# Fitting an antibody to a helical chemotaxis protein

A helical surface mixes small residues, hydrophobic side chains and charges within a few turns. A binder must cover the nonpolar patches without crowding them, and supply partners for the polar groups it buries. Here the target is a methyl-accepting chemotaxis protein from Lactobacillaceae, possibly a single domain of it, and the binder is an antibody Fv.

Target sequence: MKKNLMMVYGQTLSRTIADTEDVQKDLEPYYTKLKTAMDADKLSDLSDADFADIQSEFQDGTDRYLSYNDKLKKLQAPARFMGKHQTLKHAYDTYANACQTMTDSLNVKEHTVDTKKFAQAEADQNEAMDRIIRLIQTIMSTNA

Starting design: VH: QVQLQQSDAELVKPGASVKISCKASGYFNHILLIHWVKQKPEQGLEWIGYIIVLSGSTKYNEKFKGKATLTADKSSSTAYMQLNSLTSEDSAVYFCKMIFTIYWGQGTTLTVSS VL: DIVMTQSQKFMSTSLGNRVSVTCKASQNVLFYLAWFQQKPGQSPKTLIYSANLRKSGVPDRFTGSGSGTDFTLTINNVQSEDLAEYFCQQYYISPQTFGGGTKLEIK

A model of the two together, with the target as the first chain:
């Protein structure tokens, strides 16, 4: 079974987005627990174990995003998509690094969150992912 | 647990309008491209269109232009679909979904009863 | 619009058997093909994307194959929980379109 460059490229992009969504799903209960406590000004009600679990899961998720970032950097794009792929790599790099910044905003020992850093990281994630999704829709539909 | 929570079933009269919601929670509430799909037992699945929640950008299946209007409220990470001038042909289950999630929204049953 | 055809509306099989669900596109959709499972009374669930890539958490007894216009979902070692309807979908050319579905019964 022989695959061409466009098939390998498109399948790798599709897997990367699917895997990104899987990370988001896996992080959802931990993000919800943290955000609910943050919004209620009740971070002190989280146990040492709860806070450590949240930080650990955020770091695991970030490490998965960083691995997908490396995969995109190594991926060869077909000539007609080289420009869009460069933009996509940049957007994903921004997203993965913003996820690391959000993880780094947690202070497990103090049971605190740097709320400015957290909020900026969240905004950066949103902006980067909007660009990623637009690029993916364009790349995946351009052969029509 | 479902990542996309849809509004409850609706029973409405012909000629009315209805607005169905699809709310993202958790980590999904920041980054959404939401597709809408109609399911009828006799006609299968039909793609209605999508909305990018952050920008409000939409794309429609031409078949549903004028029938469906997609909107979003990015502050609540909620996508909406309004269906106008309802007839019995609009009775269906309506799903929202993200691009590659394992699960779709739970579905919203619309019954248009004369 | 690209028409997606699942020629078999119903299939019956026994536990442990292999079954193949077919899907044909009216035009070349390359590999932009997904398979969904819908159990009675439930919302659909993605099994396969990009023709042959299994979604995380899907058992490896589900495999996708094909490209271009002819696609197959193969279920090896059929289990009782595989009682469902199976749909294909192309997402290469807008509007995205679905196959008519194949209902799998377990004898």
């Amino acid at each position: 079974m022989k695959k061409n460059l466009m098939m390998v490229y498109g399948q790798t992009l599709s897997r990367t987005i699917a895997d990104t969504e899987d990370v988001q799903k896996d992080l959802e209960p931990y993000y919800t627990k943290l955000k609910t406590a943050m919004d209620a000004d009740k971070l002190s009600d989280l146990s040492d174990a709860d806070f450590a679990d949240i930080q650990s899961e955020f770091q695991d998720g970030t490490d998965r995003y960083l691995s997908y970032n490396d995969k995109l950097k190594k991926l060869q794009a077909p000539a007609r998509f080289m420009g869009k792929h460069q933009t996509l790599k940049h957007a994903y790099d921004t997203y993965a690094n913003a996820c690391q910044t959000m993880t780094d905003s947690l202070n497990v020992k103090e049971h605190t969150v740097d709320t400015k850093k957290f909020a900026q990281a969240e905004a950066d994630q949103n902006e980067a992912m909007d660009r990623i999704i637009r690029l993916i829709q364009t790349i995946m539909s351009t052969n029509a | 647990q479902v990542q996309l929570q849809q509004s409850d079933a609706e029973l409405v009269k012909p000629g009315a309008s209805v607005k169905i919601s699809c709310k993202a929670s958790g980590y999904f509430n920041h980054i959404l491209l939401i597709h809408w799909v109609k399911q009828k037992p006799e006609q299968g699945l039909e793609w209605i269109g999508y909305i990018i929640v952050l920008s409000g950008s939409t794309k429609y299946n031409e078949k549903f232009k004028g029938k469906a209007t997609l909107t979003a409220d990015k502050s609540s990470s909620t996508a909406y679909m309004q269906l106008n001038s309802l007839t019995s042909e609009d009775s269906a289950v309506y799903f929202c979904k993200m691009i590659f999630t394992i699960y779709w929204g739970q579905g919203t049953t619309l019954t248009v009863s004369s | 619009d690209i028409v997606m055809t699942q020629s078999q509306k119903f299939m019956s099989t026994s536990l442990g058997n292999r079954v193949s669900v077919t899907c044909k596109a009216s035009q070349n959709v390359l590999f932009y093909l997904a398979w969904f499972q819908q159990k009675p009374g439930q919302s659909p669930k993605t099994l396969i994307y990009s023709a042959n890539l299994r979604k995380s958490g899907v058992p490896d007894r589900f495999t996708g194959s094909g490209s271009g216009t002819d696609f197959t979902l193969t279920i090896n070692n059929v289990q009782s929980e595989d009682l469902a309807e199976y749909f294909c979908q192309q997402y290469y050319i807008s509007p995205q379109t679905f196959g008519g579905g194949t209902k799998l019964e377990i004898k």

All structures and binding changes here are computed from predicted interfaces, not measured. Binder residues are marked HC (heavy chain) or LC (light chain), and unmarked residues belong to the target. Numbering is sequential along each chain. Each candidate is built on and compared with the incumbent, the best design so far.

## LC Phe31→Val and Tyr92→Phe

Problem: LC Phe31, in CDR-L1, rests on Met7, Gly10 and Gln11, while LC Tyr92, in CDR-L3, meets Asn143. What follows from trimming both?

Solution: The pair is predicted to be beneficial and becomes the incumbent. LC Val31 keeps Met7 and Gln11, and LC Phe92 lies against Thr142. LC Tyr91 replaces LC Ser50 as the hydrogen-bond partner of Ser14. Less bulk may let the light chain settle differently.

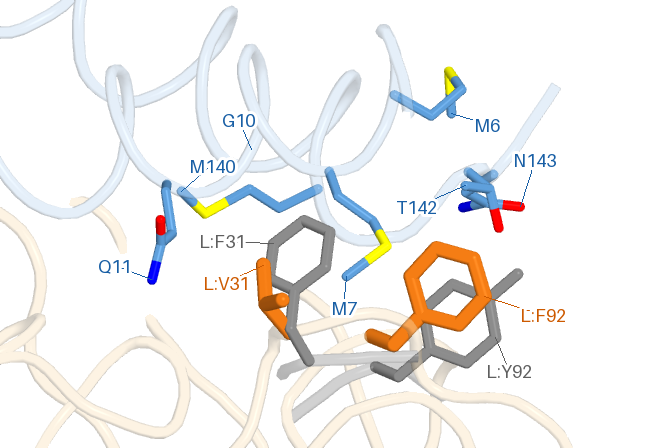
LC Phe31→Val and Tyr92→Phe near Met7, Gln11 and Thr142, with old side chains gray, new ones orange and target residues blue. The close-ups each come from a single predicted structure, whose polar contacts are dashed; the discussion ignores those that don't recur across predictions.

## HC His30→Asn, Phe100→Trp, Tyr103→Glu and LC Tyr32→Trp

Problem: HC His30 hydrogen-bonds to Asn126, and HC Tyr103 touches Lys25. HC Phe100 contacts Ser14, Ile17, Glu21 and Met140, and LC Tyr32 covers Gly10 and Met140. How do two larger rings and two polar replacements fare?

Solution: The calculation disfavors them. HC Asn30 adds a hydrogen bond to Gln24, but HC Glu103 finds no steady partner. HC Trp100 loses the backbone hydrogen bond to Glu21, one possible cost among several.

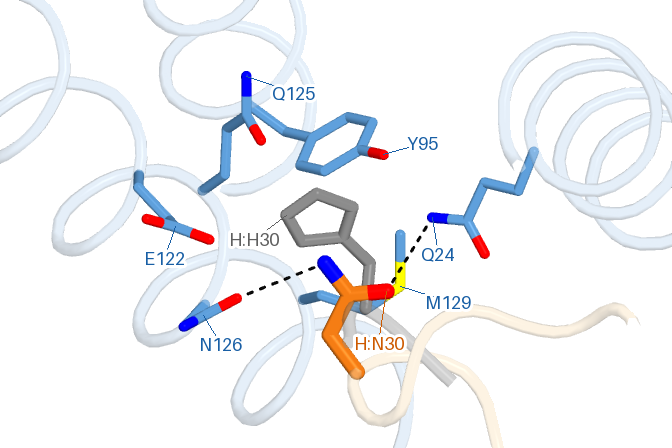
HC His30→Asn near Gln24, Asn126 and Met129.

## LC Ile93→Ser

Problem: LC Ile93, in CDR-L3, only grazes Thr142. Does a small polar residue change anything?

Solution: The predicted effect is positive, and this candidate takes over. LC Ser93 makes no lasting contact, so its contacts do not explain the gain. Serine may simply suit a position that buries little against the target.

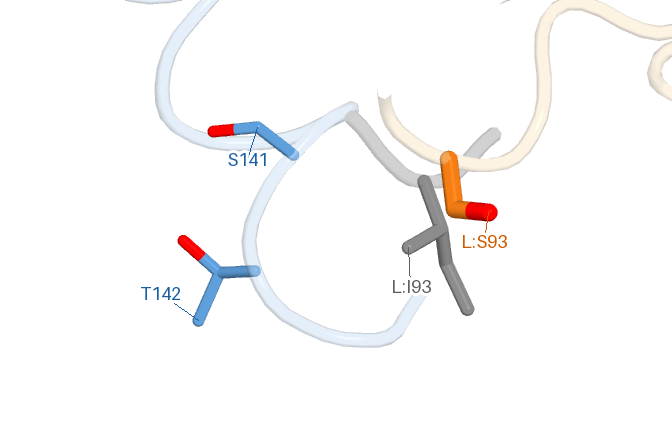
LC Ile93→Ser beside Ser141 and Thr142.

## HC Leu33→Val, Tyr50→Val, Leu54→Phe and Phe100→Tyr

Problem: HC Leu33 covers Ile133 and Gln137, HC Tyr50 meets Gln137, and HC Leu54 touches Asn126 and Asp130. HC Phe100 sits on Ser14, Ile17 and Ala18. What does resizing all four do?

Solution: This candidate is expected to be a much weaker binder. The valines largely withdraw from Gln137, HC Phe54 leaves Asp130, and HC Tyr100 leaves Ser14. Thinner packing is a likely cause.

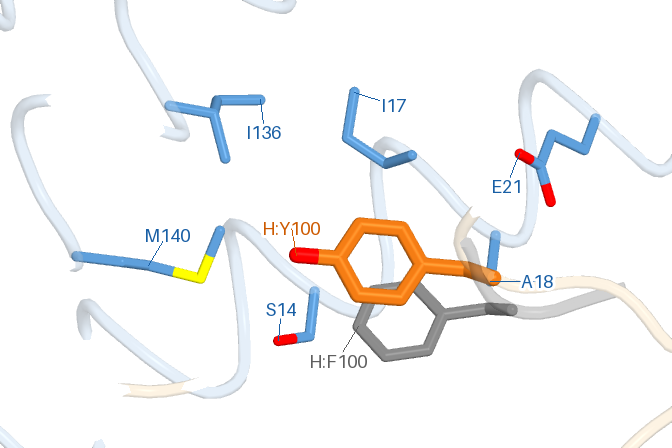
HC Phe100→Tyr near Ser14, Ile17, Ala18 and Glu21.

## LC Val31→Phe

Problem: LC Val31 touches Met7 and Gln11. What happens when the original ring returns by itself?

Solution: The reversal is predicted to be deleterious. LC Phe31 regains Gly10, but heavy-chain contacts with Ile17, Arg134 and Gln137 disappear. The ring may shift the whole Fv, trading distant packing for a local gain.

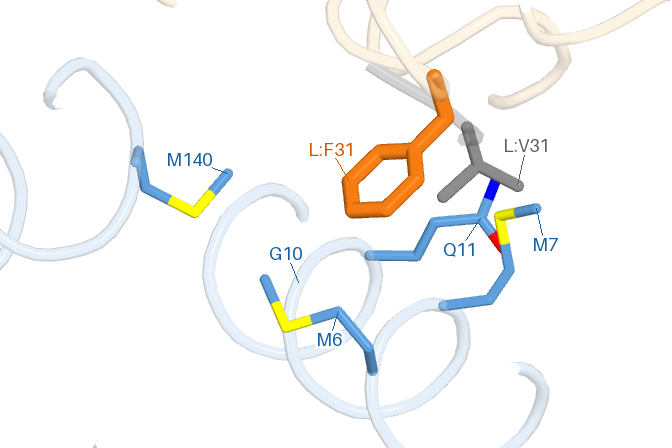
LC Val31→Phe near Met7, Gly10 and Gln11.

## LC Leu30→Glu, Tyr32→Gly, Tyr91→Trp and Ser94→Leu

Problem: LC Leu30 lies on Met6 and Met7, and LC Tyr32 on Gly10 and Met140. LC Tyr91 hydrogen-bonds to Ser14, while LC Ser94 has no steady contact. How does this reshaped surface fare?

Solution: The predicted effect is negative. LC Glu30 forms a salt bridge with Arg80, and LC Leu94 reaches Thr142 and Ala144. However, LC Gly32 loses contact, LC Trp91 drops Ser14, and two CDR-H3 residues lose their backbone bonds to Glu21. These losses probably outweigh the gains.

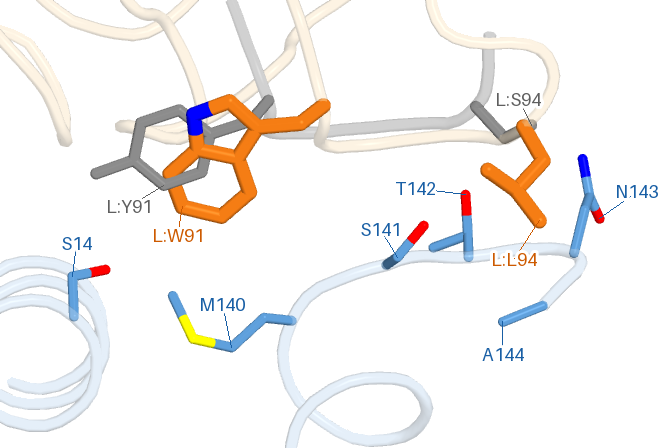
LC Tyr91→Trp and Ser94→Leu near Ser14, Met140, Thr142 and Ala144.

## HC His30→Gly, Leu54→Arg and LC Ser94→Leu, Gln96→Asn

Problem: HC His30 hydrogen-bonds to Asn126, and HC Leu54, in CDR-H2, touches Asn126 and Asp130. Neither LC Ser94 nor LC Gln96 holds a contact. What is the combined effect?

Solution: The calculation favors this candidate, and all four mutations carry forward. HC Arg54 keeps the packing and adds a salt bridge to Asp130, while LC Leu94 meets Ser141. HC Gly30 makes only glancing contacts, but neighboring HC Asn29 now reaches Tyr95 and Gln125. Charge pairing and a resettled CDR-H1 may both help, though neither is isolated.

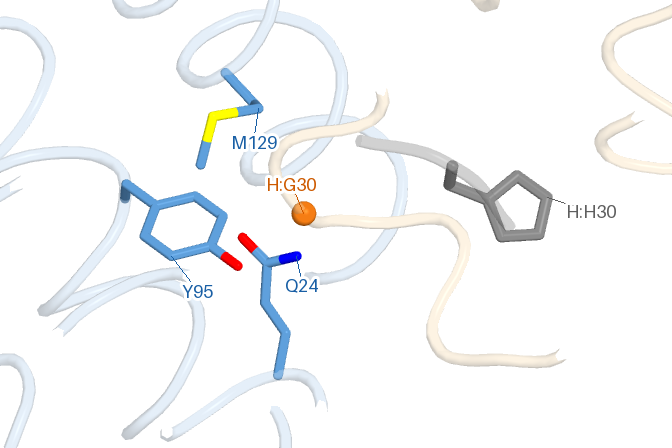
HC His30→Gly near Gln24, Tyr95 and Met129, with the old binder laid onto the new pose.

## HC Leu33→Phe and Tyr50→Trp

Problem: HC Leu33 and HC Tyr50 both rest against Gln137. What do larger side chains do here?

Solution: They are predicted to be strongly deleterious. Both still touch Gln137, and HC Phe33 adds Ile133. Elsewhere, HC Ile31 leaves Thr20 and LC Phe92 loses its backbone bond to Asn143, suggesting that the added bulk displaces other loops.

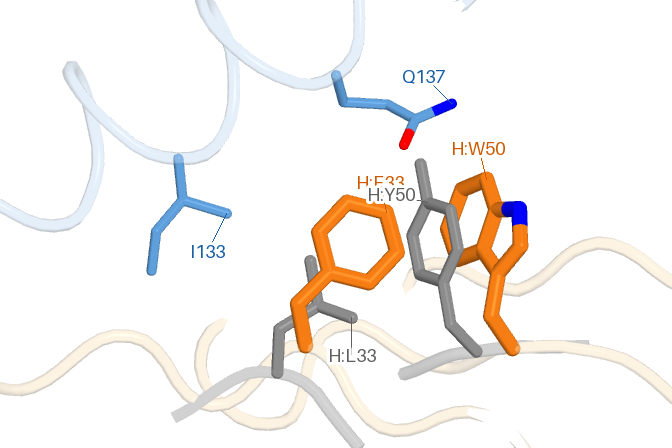
HC Leu33→Phe and Tyr50→Trp beside Ile133 and Gln137.

## HC Ile31→Phe and LC Val31→Phe, Tyr32→Phe, Phe92→Tyr

Problem: HC Ile31 spans Ile17, Thr20, Glu21, Met129 and Ile133, and its backbone bonds to Gln24. LC Val31 touches Met7 and Gln11, while LC Tyr32 and LC Phe92 hydrogen-bond to Asn143. How do these aromatic replacements compare?

Solution: The calculation strongly disfavors them. HC Phe31 touches only Met129, Asp130 and Ile133, and both bonds to Asn143 vanish. The ring may fit between the helices less well than isoleucine, but LC Phe31 was already disfavored alone.

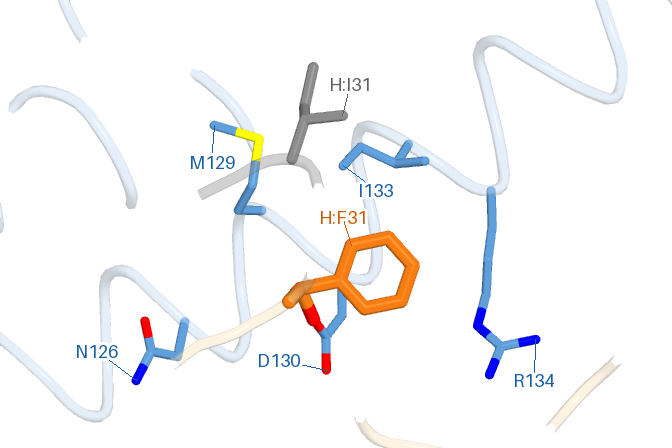
HC Ile31→Phe near Met129, Asp130 and Ile133, with the old binder laid onto the new pose.

## HC Phe100→Leu and LC Ser93→Lys

Problem: HC Phe100, in CDR-H3, covers Ser14, Ile17 and Ala18, with a backbone bond to Glu21. LC Ser93 brushes Met140. What do an aliphatic side chain and a new charge bring?

Solution: The predicted effect is strongly negative. HC Leu100 keeps the same partners, and LC Lys93 has no steady one. These contacts explain little, although leucine may cover the patch less fully than a flat ring.

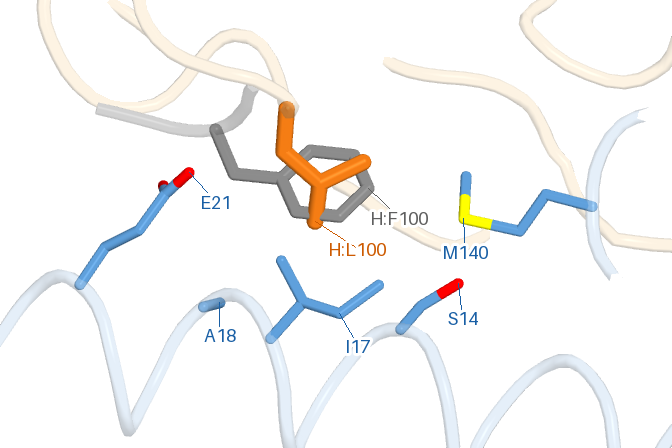
HC Phe100→Leu near Ser14, Ile17, Ala18 and Glu21.

## HC Phe100→Trp

Problem: HC Phe100 holds the same patch around Ile17. What does tryptophan do there with no other mutation?

Solution: A much weaker binder is expected. HC Trp100 touches Ile17 and Glu21 but loses Ser14, Ala18 and the backbone bond. CDR-H1 contacts also rearrange, so the indole is probably too large to sit as the phenyl ring does.

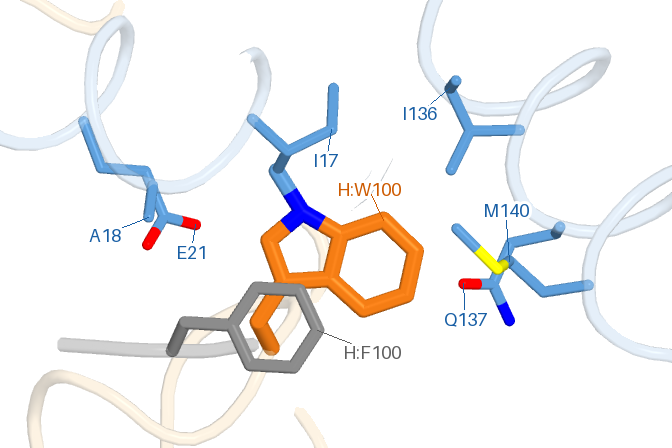
HC Phe100→Trp near Ile17, Ala18 and Glu21, with the old binder laid onto the new pose.

## HC Ile52→Val, Arg54→Lys and LC Tyr49→Phe, Tyr91→Lys

Problem: HC Ile52 touches Ile133, and HC Arg54 pairs with Asp130. Framework residue LC Tyr49 covers Ser14, Arg15 and Ala18, while LC Tyr91 bonds to Ser14 and rests on Met140. Are these replacements interchangeable with them?

Solution: The set is strongly disfavored by the calculation. LC Phe49 keeps its partners, but the other three barely reach the target. Losing the salt bridge, the Ser14 bond and hydrophobic packing could each contribute.

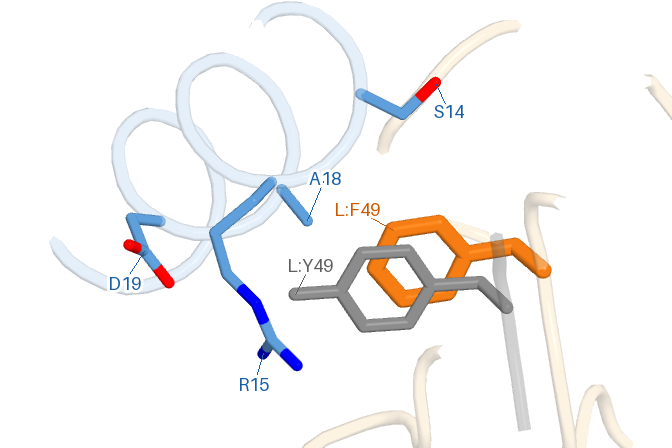
LC Tyr49→Phe near Ser14, Arg15 and Ala18.

## HC Asn29→Leu and LC Tyr49→Arg

Problem: HC Asn29 hydrogen-bonds to Gln125 and, through its backbone, to Tyr95. LC Tyr49 lies along Ser14, Arg15 and Ala18. What if one turns nonpolar and the other charged?

Solution: The pair is predicted to be strongly deleterious, and the modelled pose is too uncertain to assign contacts. Leucine lacks the side-chain amide, and arginine might repel Arg15, but both explanations are conjecture.

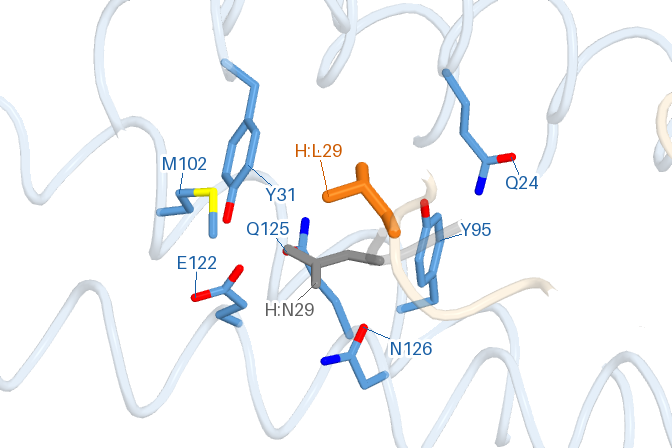
HC Asn29→Leu near Tyr95 and Gln125.

## LC Tyr91→Trp and Phe92→Met

Problem: LC Tyr91 links Ser14 and Met140. LC Phe92 lies on Asn143 and Ala144, with a backbone bond to Asn143. How does CDR-L3 respond to different hydrophobic shapes?

Solution: The predicted effect is large and negative. LC Trp91 keeps Met140 but yields Ser14 to LC Ser50, and LC Met92 merely skims Ser141. The loop appears to lose its hold on the target's tail.

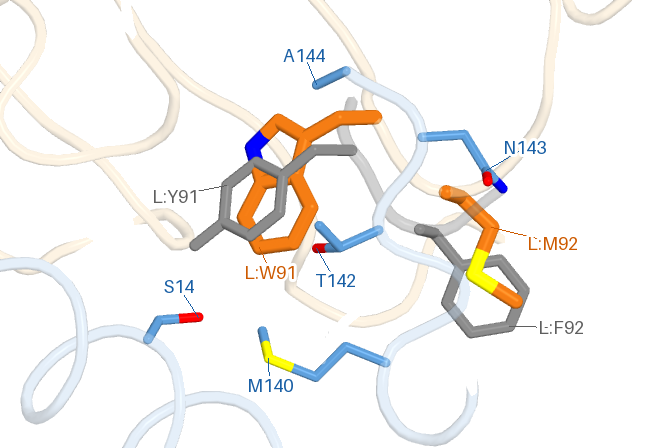
LC Tyr91→Trp and Phe92→Met near Ser14, Met140, Asn143 and Ala144.

## HC Tyr50→Trp and LC Tyr32→Leu

Problem: HC Tyr50 touches Gln137, while LC Tyr32 covers Gly10 and hydrogen-bonds to Asn143. What comes of replacing both tyrosines?

Solution: The candidate is expected to bind more weakly. HC Trp50 keeps Gln137 and LC Leu32 keeps Gly10, but leucine loses Asn143. That may be the cost, although HC Trp50 also appeared in an earlier disfavored candidate.

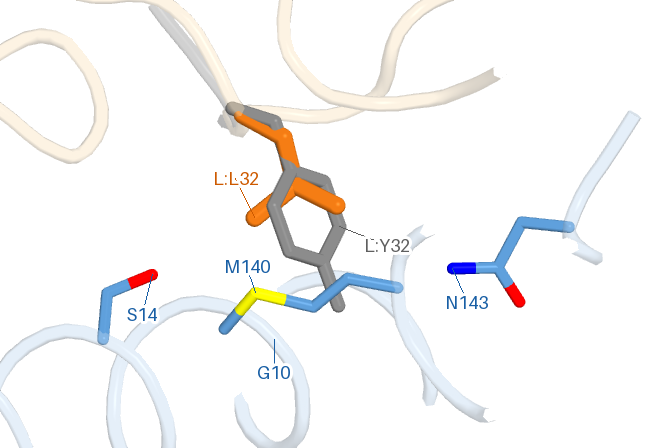
LC Tyr32→Leu near Gly10, Met140 and Asn143.

## LC Tyr91→Phe

Problem: LC Tyr91 rests on Met140 and hydrogen-bonds to Ser14. How much does its hydroxyl matter?

Solution: Removing it is predicted to be strongly deleterious. LC Phe91 keeps Met140 but loses Ser14, and several CDR-H1 contacts fall away. The hydroxyl probably helps position the Fv, consistent with the disfavored candidates carrying tryptophan or lysine here.

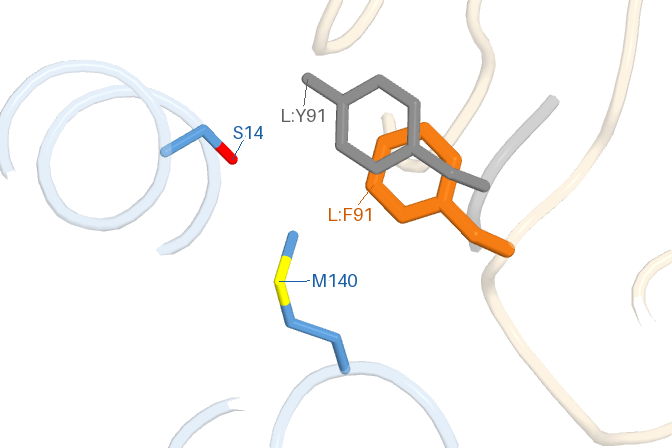
LC Tyr91→Phe beside Ser14 and Met140.

## The resulting design

The best design overall carries HC His30→Gly and Leu54→Arg, plus LC Phe31→Val, Tyr92→Phe, Ile93→Ser, Ser94→Leu and Gln96→Asn. It is expected to be a much stronger binder than the starting design, and its interface is predicted with confidence.

Final design: VH: QVQLQQSDAELVKPGASVKISCKASGYFNGILLIHWVKQKPEQGLEWIGYIIVRSGSTKYNEKFKGKATLTADKSSSTAYMQLNSLTSEDSAVYFCKMIFTIYWGQGTTLTVSS VL: DIVMTQSQKFMSTSLGNRVSVTCKASQNVLVYLAWFQQKPGQSPKTLIYSANLRKSGVPDRFTGSGSGTDFTLTINNVQSEDLAEYFCQQYFSLPNTFGGGTKLEIK

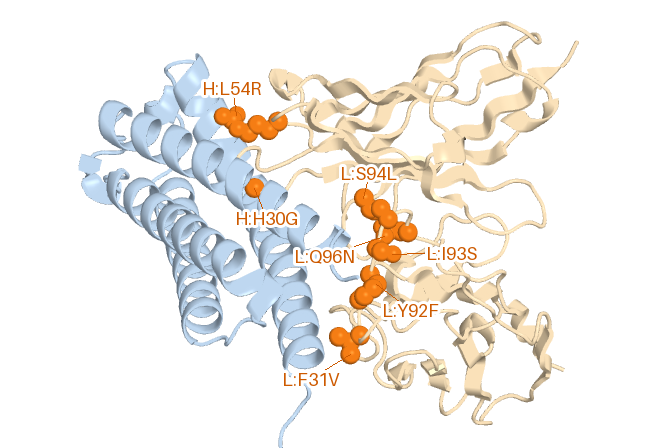
The whole final complex, with the target pale blue, the binder pale orange and side chains that differ from the start as orange spheres.

## What this target wants

The predictions favor closely sized hydrophobic side chains held in place by polar contacts. Single mutations give the clearest guidance: phenylalanine over tryptophan at HC 100 against Ile17 and Ala18, tyrosine at LC 91 for Ser14 and Met140, compact valine at LC 31 beside Met7, and serine over isoleucine at LC 93.

Grouped mutations point, less firmly, to branched HC Ile31 between Ile17 and Met129, HC Arg54 opposite Asp130, and HC Leu33 and HC Tyr50 on Gln137. They also support LC Tyr49 along Arg15 and Ala18, and LC Tyr32 and LC Phe92 at Asn143. The favored designs retain the CDR-H3 backbone bonds to Glu21.

The predictions argue against enlarging the central side chains, removing hydrogen-bonding hydroxyls, or accepting a new local contact at the expense of packing elsewhere.